The helical face of this target mixes two kinds of surface. Small and greasy side chains sit beside acidic and basic ones, so a binder has to bury hydrophobic groups while meeting each charge with its opposite. The target is a DUF6455 domain-containing protein from Roseibium, and the binder is an antibody Fv with a heavy chain (HC) and a light chain (LC). Every structure and binding outcome on this page was calculated; none was measured in a laboratory.

Target sequence: MGWIDRMNERAALMGRMLETIDAMDPEQQGHSLARGLRTASGNCMNCKNAEACARWLDEHPEGTGMAPEICLNRTLFASWKKN

Starting HC and LC sequences: VH: EVQLQQSGAELVKPGASVKLSCTASGFTIKYDYIHWVKQRPEQGLEWIGRIYPKTGKIKYDPKFQGKATITADTSSNTAYLQLSSLTSEDTAVYYCARAYIIDYWGQGTTLTVSS VL: DIVLTQSQKFMSTSVGDRVSVTCKASQNIGEKLAWYQQKPGQSPKALIYSASNRFSGVPDRFTGSGSGTDFTLTISNVQSEDLAEYFCQQGFQPPLTFGGGTKLEIK

Predicted starting complex, target first:
């Protein structure tokens, strides 16, 4: 698998995670969110647990409040949620 | 070989509904995002929404909420776009496209709404 | 909604030339910008993702640059088959939005 295909795979996993945990405050804007998304994308690219991530996402189709403990972005994504 | 084969051109009257289809080959839609995009010469490309078929989760552009309904049937490897209460503003080419970051587009379906 | 502005609607160039297509976002979108090519009578084709990365099979003469709000697609050594409309698209946050397009004509 080439780097380009891996990037789209990891972007999809990240997007699914954000939707599953209902993260992303729509009021967040600009530079802070852009920096956070770059960090999160990098973490997903370097993640060694992509298969476990995909399985966890498949097991939570109705959503849940938090990313799994194996997710490198767990704390970062939590900071994007509305209270 | 990845393909997204869309249904044929439609000529419909105002007030009707239409259901456009997008059948994938070379991959399963179950584990991938499918987007729908509207194209008009004057308004360019407009994202309608996307579905992740395994979970059935959909995100719409709010301006298409109530106009568009996106569904998928994983057993037939087909995504659908239904458009209701058609007006002349719905005359466009409609594309399906795959992946979270869109990497492949179907050939498009021309919809003409004419009285 | 994030507005993407492609200020040049039409551009004309010659085979062998270098041309730059610009896209300006209404807010900082980081690097979450893609470029698509649509040849006359065809569907769009993927060129660039994440501002600067080529999709598989895209010739090296297509390069993307920029971050934040200002983005550029550069086509070096323009070929006759590059006659197309070029669209930027942001993937930063829904709803996903596209630029208005830039039509490139080859003399």
């Amino acid at each position: 698998m080439g780097w380009i295909d891996r990037m789209n795979e990891r972007a999809a996993l990240m997007g699914r995670m954000l939707e599953t945990i209902d993260a992303m405050d729509p009021e967040q804007q600009g530079h802070s969110l852009a920096r956070g998304l770059r960090t999160a994308s990098g973490n997903c690219m370097n993640c060694k647990n992509a298969e476990a991530c995909a399985r966890w996402l498949d097991e939570h189709p109705e959503g849940t409040g938090m990313a799994p403990e194996i997710c490198l972005n767990r704390t970062l994504f939590a900071s994007w949620k509305k209270n | 070989e990845v393909q997204l084969q869309q249904s044929g051109a439609e000529l419909v009257k105002p007030g009707a509904s239409v259901k456009l289809s997008c059948t994938a080959s070379g991959f399963t839609i179950k584990y991938d995002y499918i987007h729908w995009v509207k194209q008009r010469p004057e308004q360019g490309l407009e994202w309608i929404g996307r579905i992740y078929p395994k979970t059935g989760k959909i995100k719409y552009d709010p301006k298409f909420q109530g106009k568009a309904t996106i569904t998928a049937d994983t057993s037939s490897n087909t995504a659908y776009l239904q458009l209701s209460s058609l007006t002349s503003e719905d005359t466009a080419v409609y594309y399906c496209a795959r992946a979270y970051i869109i990497d492949y587009w179907g050939q498009g379906t021309t919809l003409t709404v004419s009285s | 909604d994030i507005v993407l502005t492609q200020s040049q609607k039409f551009m004309s160039t010659s085979v062998g030339d270098r041309v730059s297509v610009t896209c300006k976002a209404s807010q900082n979108i980081g690097e979450k910008l893609a470029w698509y090519q649509q040849k006359p009578g065809q569907s769009p084709k993927a060129l660039i993702y994440s501002a600067s990365n080529r999709f598989s099979g895209v010739p090296d003469r297509f390069t993307g640059s920029g971050s934040g709000t200002d983005f550029t697609l550069t086509i070096s050594n323009v070929q006759s088959e590059d006659l197309a409309e070029y669209f930027c698209q942001q993937g930063f946050q829904p709803p996903l939005t596209f630029g208005g397009g830039t039509k490139l004509e080859i003399k």

Residues are numbered sequentially along each chain, not by an antibody scheme. In the starting model, HC Y33, Y52 and R50 lay near target R16 and E19, while HC K54 paired with target D58. HC Y100 and I101 covered target A11, A12 and G15, with a backbone hydrogen bond from I101 to N8. On the light chain, Y49 sat on target I4 and M7, and F92 on L33, A34 and L37. Each round below was compared with the parent, the best design up to that point.

## Round 1: HC Y52→F + LC S56→G

In terms of predicted binding, HC Y52→F + LC S56→G was a large step backward from the parent, which stayed as it was. HC Y52, in CDR-H2, had both packed against target R16 and hydrogen-bonded to it. LC S56, in CDR-L2, had no steady contact. The variant's placement was too uncertain to read new contacts. Phenylalanine keeps the ring but lacks the hydroxyl, so a lost hydrogen bond may have contributed, though the two substitutions were not separated.

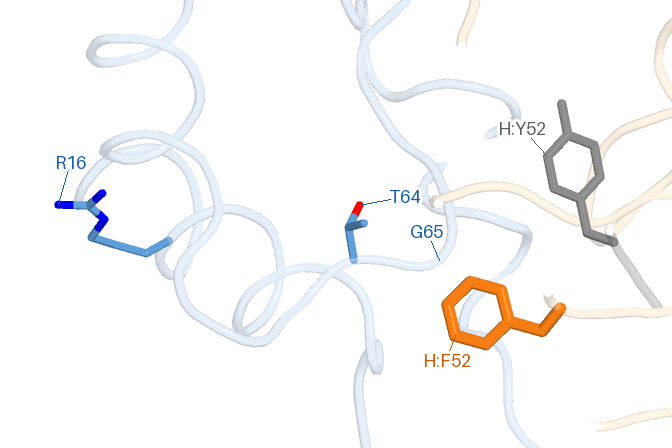
HC Y52→F near target R16, T64 and G65, with the old side chain in gray, the new one in orange and target residues in blue. The close-ups each come from a single predicted structure, whose polar contacts are dashed; the text goes by what most predictions agree on, which may be fewer bonds.

## Round 2: HC K54→Y + LC F92→Y

HC K54→Y + LC F92→Y left the binder much weaker, according to the model, and the parent was kept. HC K54, in CDR-H2, had formed a salt bridge with target D58. LC F92, in CDR-L3, had rested on target L33, A34 and L37. No reliable new pose emerged. Tyrosine cannot replace lysine's positive charge, which plausibly hurt opposite an aspartate; the share due to LC F92→Y is unknown.

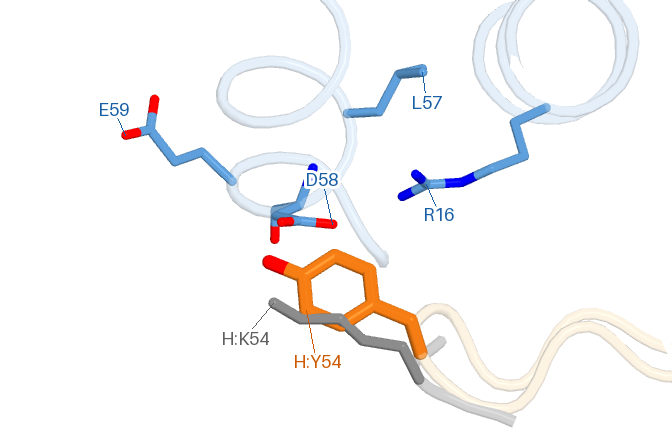
HC K54→Y laid onto the earlier design's pose, near target R16, L57, D58 and E59.

## Round 3: LC I29→T + LC F55→N + LC F92→A

As a result of LC I29→T + LC F55→N + LC F92→A, predicted affinity toward the target was largely lost, and the parent stood. LC F92 had covered target L33, A34 and L37. LC I29 (CDR-L1) and F55 (CDR-L2) had only grazed A34 and I4. The model gave no dependable arrangement for the variant. All three substitutions removed hydrophobic bulk facing greasy target residues, a likely cost that cannot be divided among them.

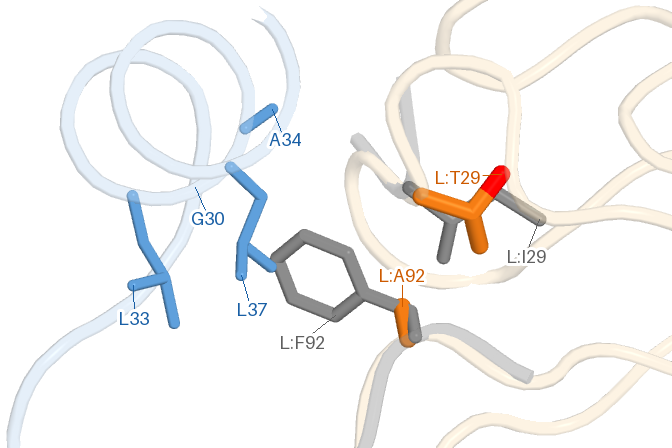
LC F92→A and LC I29→T laid onto the earlier design's pose, near target G30, L33, A34 and L37.

## Round 4: HC Y100→K + LC F92→Y

Once HC Y100→K + LC F92→Y was made, the modelled interaction with the target was severely undermined, so the parent did not change. HC Y100, in CDR-H3, had lain against target A11, A12 and G15, a patch of small residues with nothing acidic among them. LC F92 had its usual leucine and alanine neighbors. The new contacts could not be trusted. Swapping an aromatic ring for a charged chain probably suited the small patch poorly, but LC F92→Y came along too.

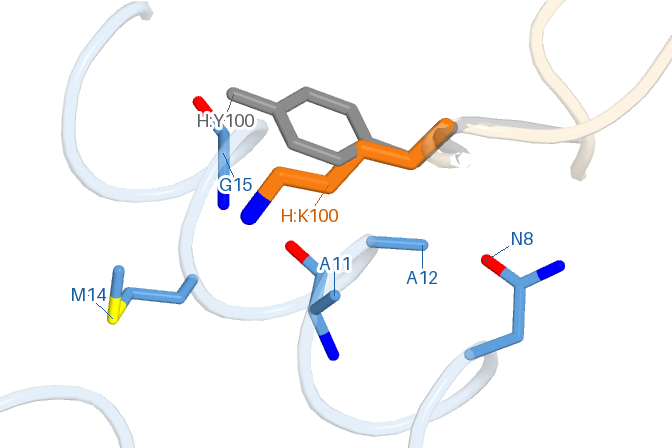
HC Y100→K laid onto the earlier design's pose, near target N8, A11, A12, M14 and G15.

## Round 5: LC N28→S + LC K32→E

When we introduced LC N28→S + LC K32→E, what we saw was much looser predicted binding, and the parent was retained. Both positions are in CDR-L1. LC N28 had packed on target G30, and LC K32 had hydrogen-bonded to target S41. The variant's pose was unclear. Glutamate can also hydrogen-bond to a serine, so the old contacts alone do not explain so large a drop.

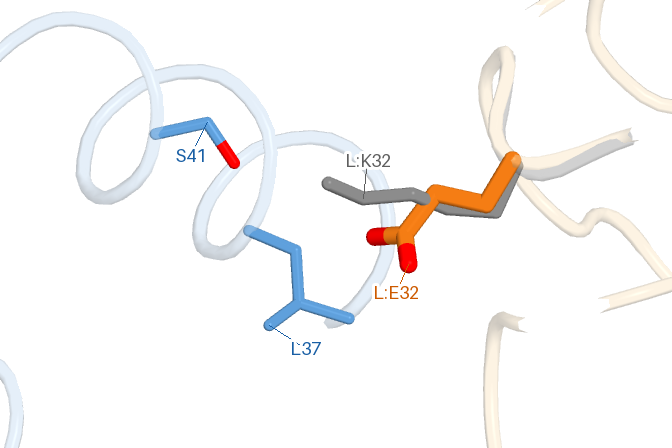
LC K32→E laid onto the earlier design's pose, near target L37 and S41.

## Round 6: HC T55→I + LC G30→A + LC Q93→R

Versus the parent, the HC T55→I + LC G30→A + LC Q93→R variant was probably the stronger binder, by prediction, and it became the new parent. HC I55, in CDR-H2, made only marginal contact with target R16 and D58. LC A30, in CDR-L1, now packed on target A34, which the glycine had merely brushed. LC R93, in CDR-L3, gained a hydrogen bond to the backbone of target Q28, while LC N28 lost its packing on G30. The added methyl at LC 30 and the longer polar chain at LC 93 are plausible contributors, but the three were not tested apart.

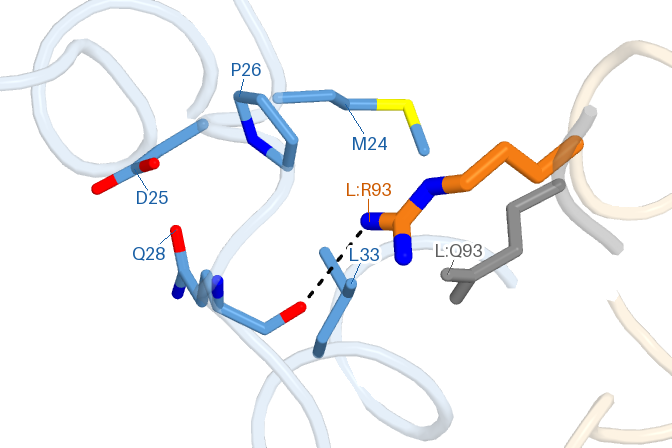
LC Q93→R near target M24, D25, P26, Q28 and L33.

## Round 7: LC Y49→K + LC R93→Y

In terms of predicted binding, LC Y49→K + LC R93→Y was a step backward from the parent, which was kept. LC Y49, a framework residue, had packed on target I4 and M7; K49 kept only M7. LC Y93 exchanged the Q28 backbone hydrogen bond for one to the backbone of M24, and packed on M24 and P26. Elsewhere, LC Q27 and N53 gained contacts with target Q29 and M7, while LC F55 lost I4. Since position 93 found new partners, the weaker hold on greasy I4 is the likelier cause.

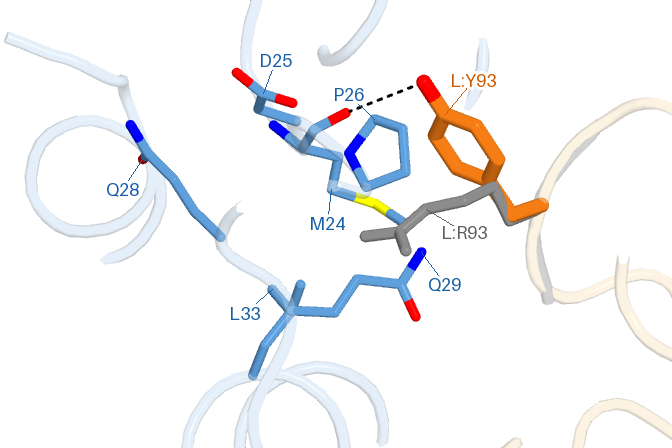
LC R93→Y near target M24, D25, P26, Q28, Q29 and L33.

## Round 8: HC R98→Y + HC Y100→L

HC R98→Y + HC Y100→L left the binder far weaker in the prediction, and the parent remained. Both lie in CDR-H3. HC R98 had no steady contact in this parent. HC Y100 packed on target A11, A12 and G15, and its backbone hydrogen-bonded to N8. The variant's own contacts could not be read with confidence. Leucine is hydrophobic but not aromatic, so the loss may mean that grease alone is not enough at HC 100, if HC R98→Y was not responsible.

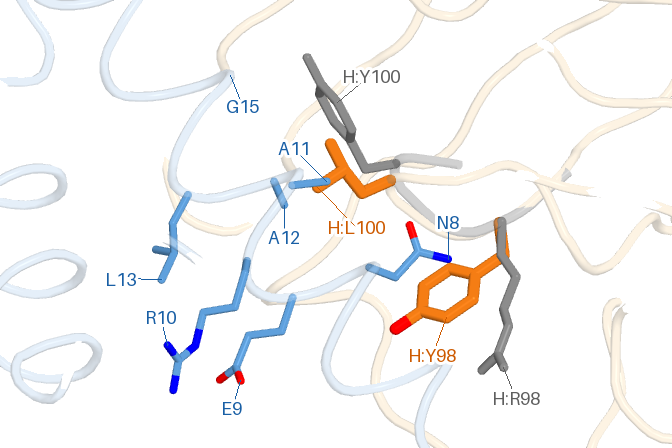
HC Y100→L and HC R98→Y laid onto the earlier design's pose, near target N8, E9, R10, A11, A12, L13 and G15.

## Round 9: HC K54→R + LC R93→H

As a result of HC K54→R + LC R93→H, computed affinity toward the target was lost by a wide margin, and the parent held. HC K54 had its salt bridge with target D58, and LC R93 its hydrogen bond to the Q28 backbone. The model did not settle on a credible pose. Arginine keeps the positive charge, so charge alone cannot account for the loss at HC 54, and the part played by histidine is unresolved.

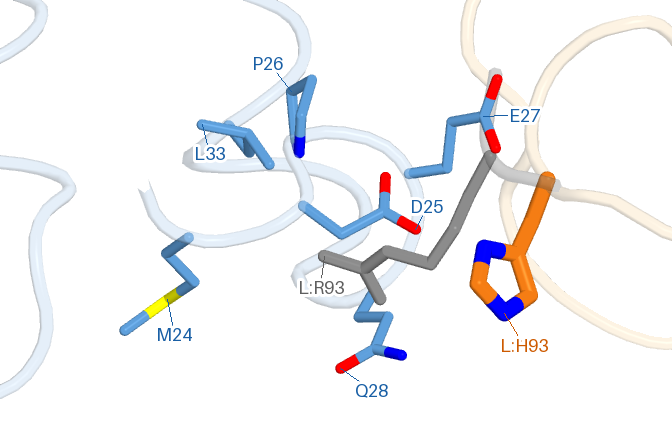
LC R93→H near target M24, D25, P26, E27, Q28 and L33.

## Round 10: HC D103→S + LC F55→R

Once HC D103→S + LC F55→R was made, the predicted interaction with the target was heavily undermined, leaving the parent in place. HC D103, in CDR-H3, sat close to target D5, a like charge, so serine there might have been expected to ease repulsion. LC F55 packed on target I4. No firm contacts could be assigned to the variant. A charged arginine against isoleucine may have cost more than the serine returned, but neither was tried alone.

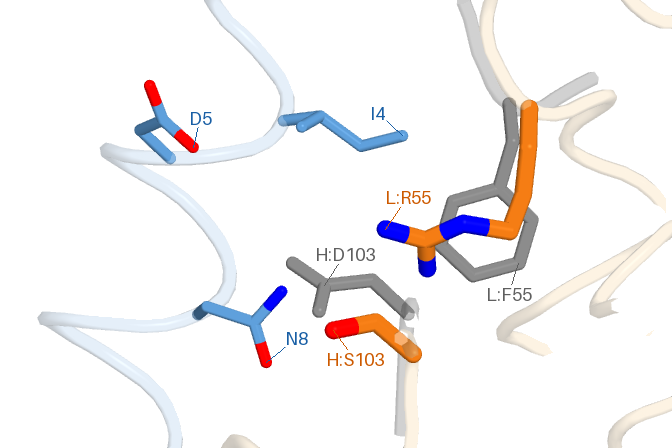
LC F55→R and HC D103→S near target I4, D5 and N8.

## Round 11: HC Y33→F + LC F92→L

When we introduced HC Y33→F + LC F92→L, what we saw was tighter predicted binding, and both were carried forward. HC F33, in CDR-H1, kept the packing of Y33 on target A12 and R16. LC L92 packed on L37 but gave up L33 and A34, and LC R93 lost its hydrogen bond to Q28. The contacts therefore do not explain the gain. They show only that the HC 33 hydroxyl was not needed for its packing.

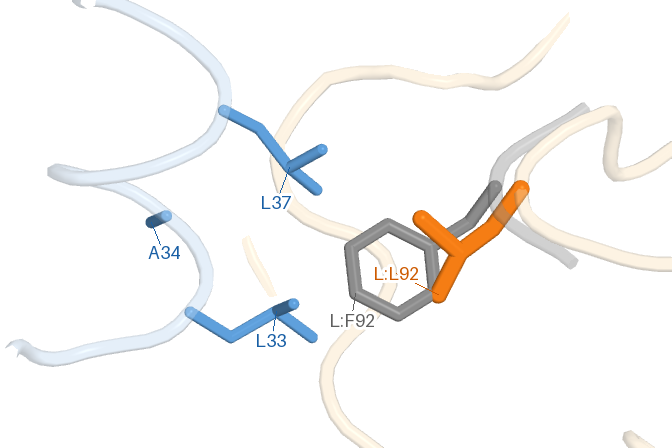
LC F92→L near target L33, A34 and L37.

## Round 12: HC Y31→T + HC I58→T

Versus the parent, the HC Y31→T + HC I58→T variant was probably the stronger binder, by prediction, and it became the new parent. Neither HC position, in CDR-H1 and CDR-H2 respectively, steadily touched the target before or after. The changes appeared on the light chain: A30 now packed on target L33, and K32 packed on L37 instead of hydrogen-bonding to S41. Nothing in the direct contacts of the two threonines explains the improvement.

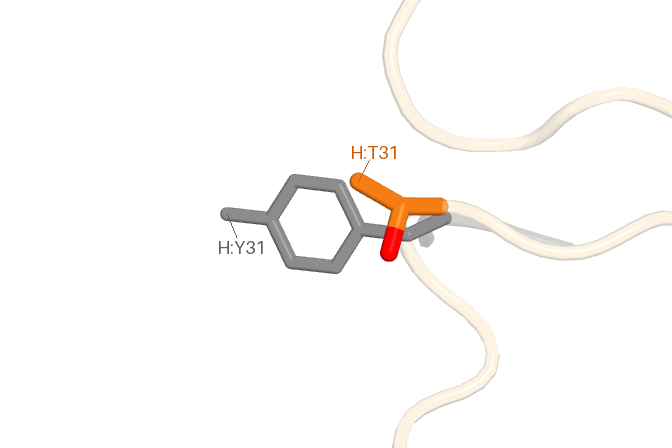
HC Y31→T, with no target residue close enough to be drawn.

## Round 13: HC A99→I + HC I101→E + LC L92→F

In terms of predicted binding, HC A99→I + HC I101→E + LC L92→F was a large step backward from the parent, which was retained. HC I101, in CDR-H3, packed on target M7 and A11, and its backbone hydrogen-bonded to N8. HC A99 and LC L92 made only light contact. The variant had no pose worth interpreting. Placing glutamate's charge against methionine and alanine is a likely problem, though the other two substitutions may have added to it.

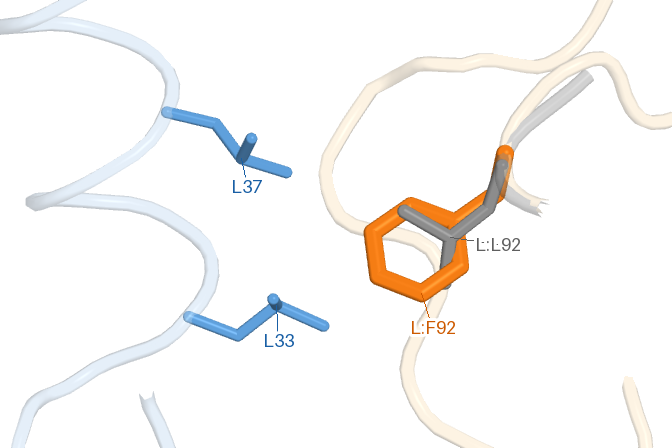
LC L92→F laid onto the earlier design's pose, near target L33 and L37.

## Round 14: HC I101→F + LC Y49→W + LC L92→Q

HC I101→F + LC Y49→W + LC L92→Q left the binder much weaker, as modelled, and the parent stood. HC F101 kept its backbone hydrogen bond to target N8 and packed on N8 and A11, but lost M7. LC W49 still covered I4 and M7, and LC Q92 packed on L37. LC K32 regained its hydrogen bond to S41. Against that, the salt bridge between HC R98 and target D5 was gone, as was the packing of LC A30 on L33 and LC K32 on L37. Losing an opposite-charge pair probably hurt, but no single substitution can be blamed.

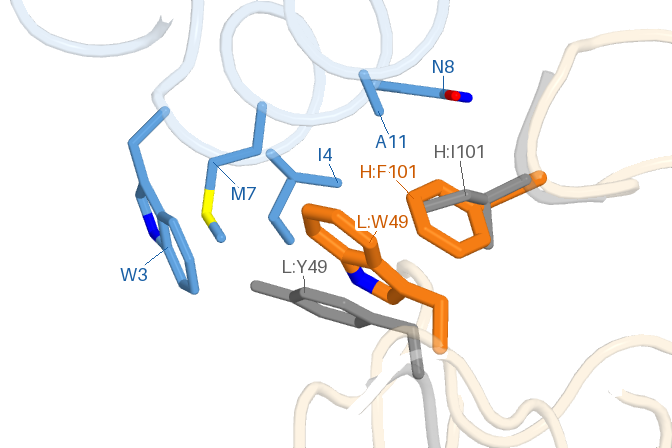
HC I101→F and LC Y49→W near target W3, I4, M7, N8 and A11.

## Round 15: HC K54→R + HC I101→T + LC L92→R

As a result of HC K54→R + HC I101→T + LC L92→R, predicted affinity toward the target was largely lost, and the parent was unchanged. HC K54 had paired with target D58, HC I101 had packed on M7 and A11, and LC L92 had lightly touched M24, L33 and L37. The new interface could not be resolved. Threonine is smaller and more polar than isoleucine, a plausible weakness beside M7 and A11, but the three effects remain entangled.

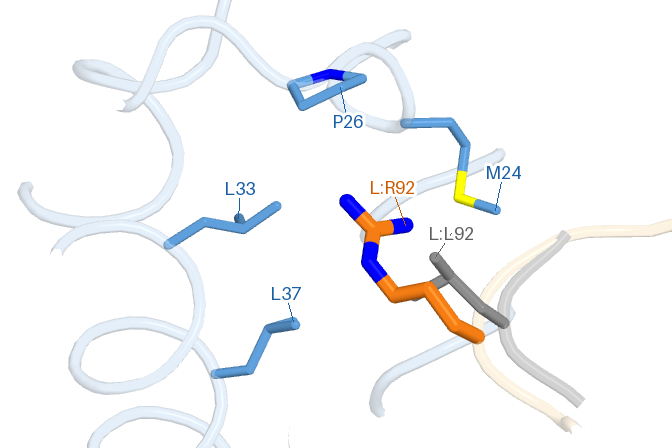
LC L92→R near target M24, P26, L33 and L37.

## The best design and what this target wants

The best design was the one reached in Round 12, predicted to bind far better than the starting antibody.

Final HC and LC sequences: VH: EVQLQQSGAELVKPGASVKLSCTASGFTIKTDFIHWVKQRPEQGLEWIGRIYPKIGKTKYDPKFQGKATITADTSSNTAYLQLSSLTSEDTAVYYCARAYIIDYWGQGTTLTVSS VL: DIVLTQSQKFMSTSVGDRVSVTCKASQNIAEKLAWYQQKPGQSPKALIYSASNRFSGVPDRFTGSGSGTDFTLTISNVQSEDLAEYFCQQGLRPPLTFGGGTKLEIK

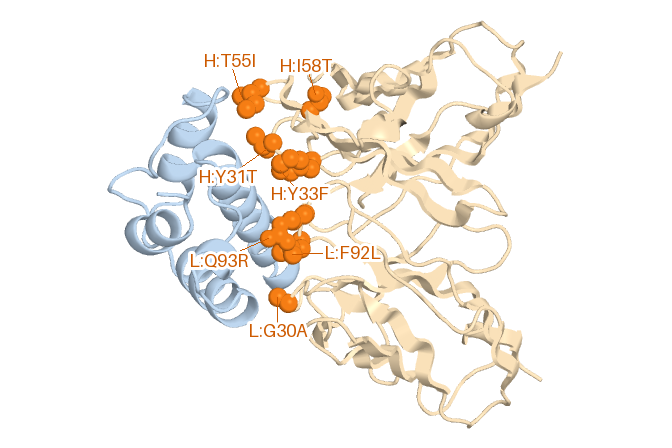
The whole final complex, with the target in pale blue, the binder in pale orange and the side chains that differ from the start as orange spheres.

The predictions favor a hydrophobic core ringed by matched charges. In CDR-H3, HC 100 was best left as tyrosine over target A11, A12 and G15, and HC 101 as isoleucine against M7 and A11; lysine or leucine at the first, and glutamate, phenylalanine or threonine at the second, appeared only in losing combinations. On the light chain, LC Y49 and F55 covered I4, with Y49 also reaching M7. Polar or charged replacements there came with losses, as did tryptophan at LC 49.

Around this core, the final model paired HC K54 with target D58, HC K59 with E19, HC R98 with D5, LC E31 with R38 and LC R93 with D25. HC 54 seems to want lysine specifically, since arginine fared badly in two different combinations. HC Y52 is best kept for its packing and hydrogen bond at R16, while HC 33 accepted phenylalanine.

LC 92 is harder to read. Leucine arrived with a gain, while tyrosine, alanine, glutamine, arginine and a return to phenylalanine all came with losses, always alongside other substitutions. A modest hydrophobic residue is the safest choice there. HC D103 still sits near the like-charged D5, and its replacement has not been tested alone. The predictions advise against putting charge on the greasy patches or giving up an existing charge pair, and single substitutions would be needed to firm up most of these lessons.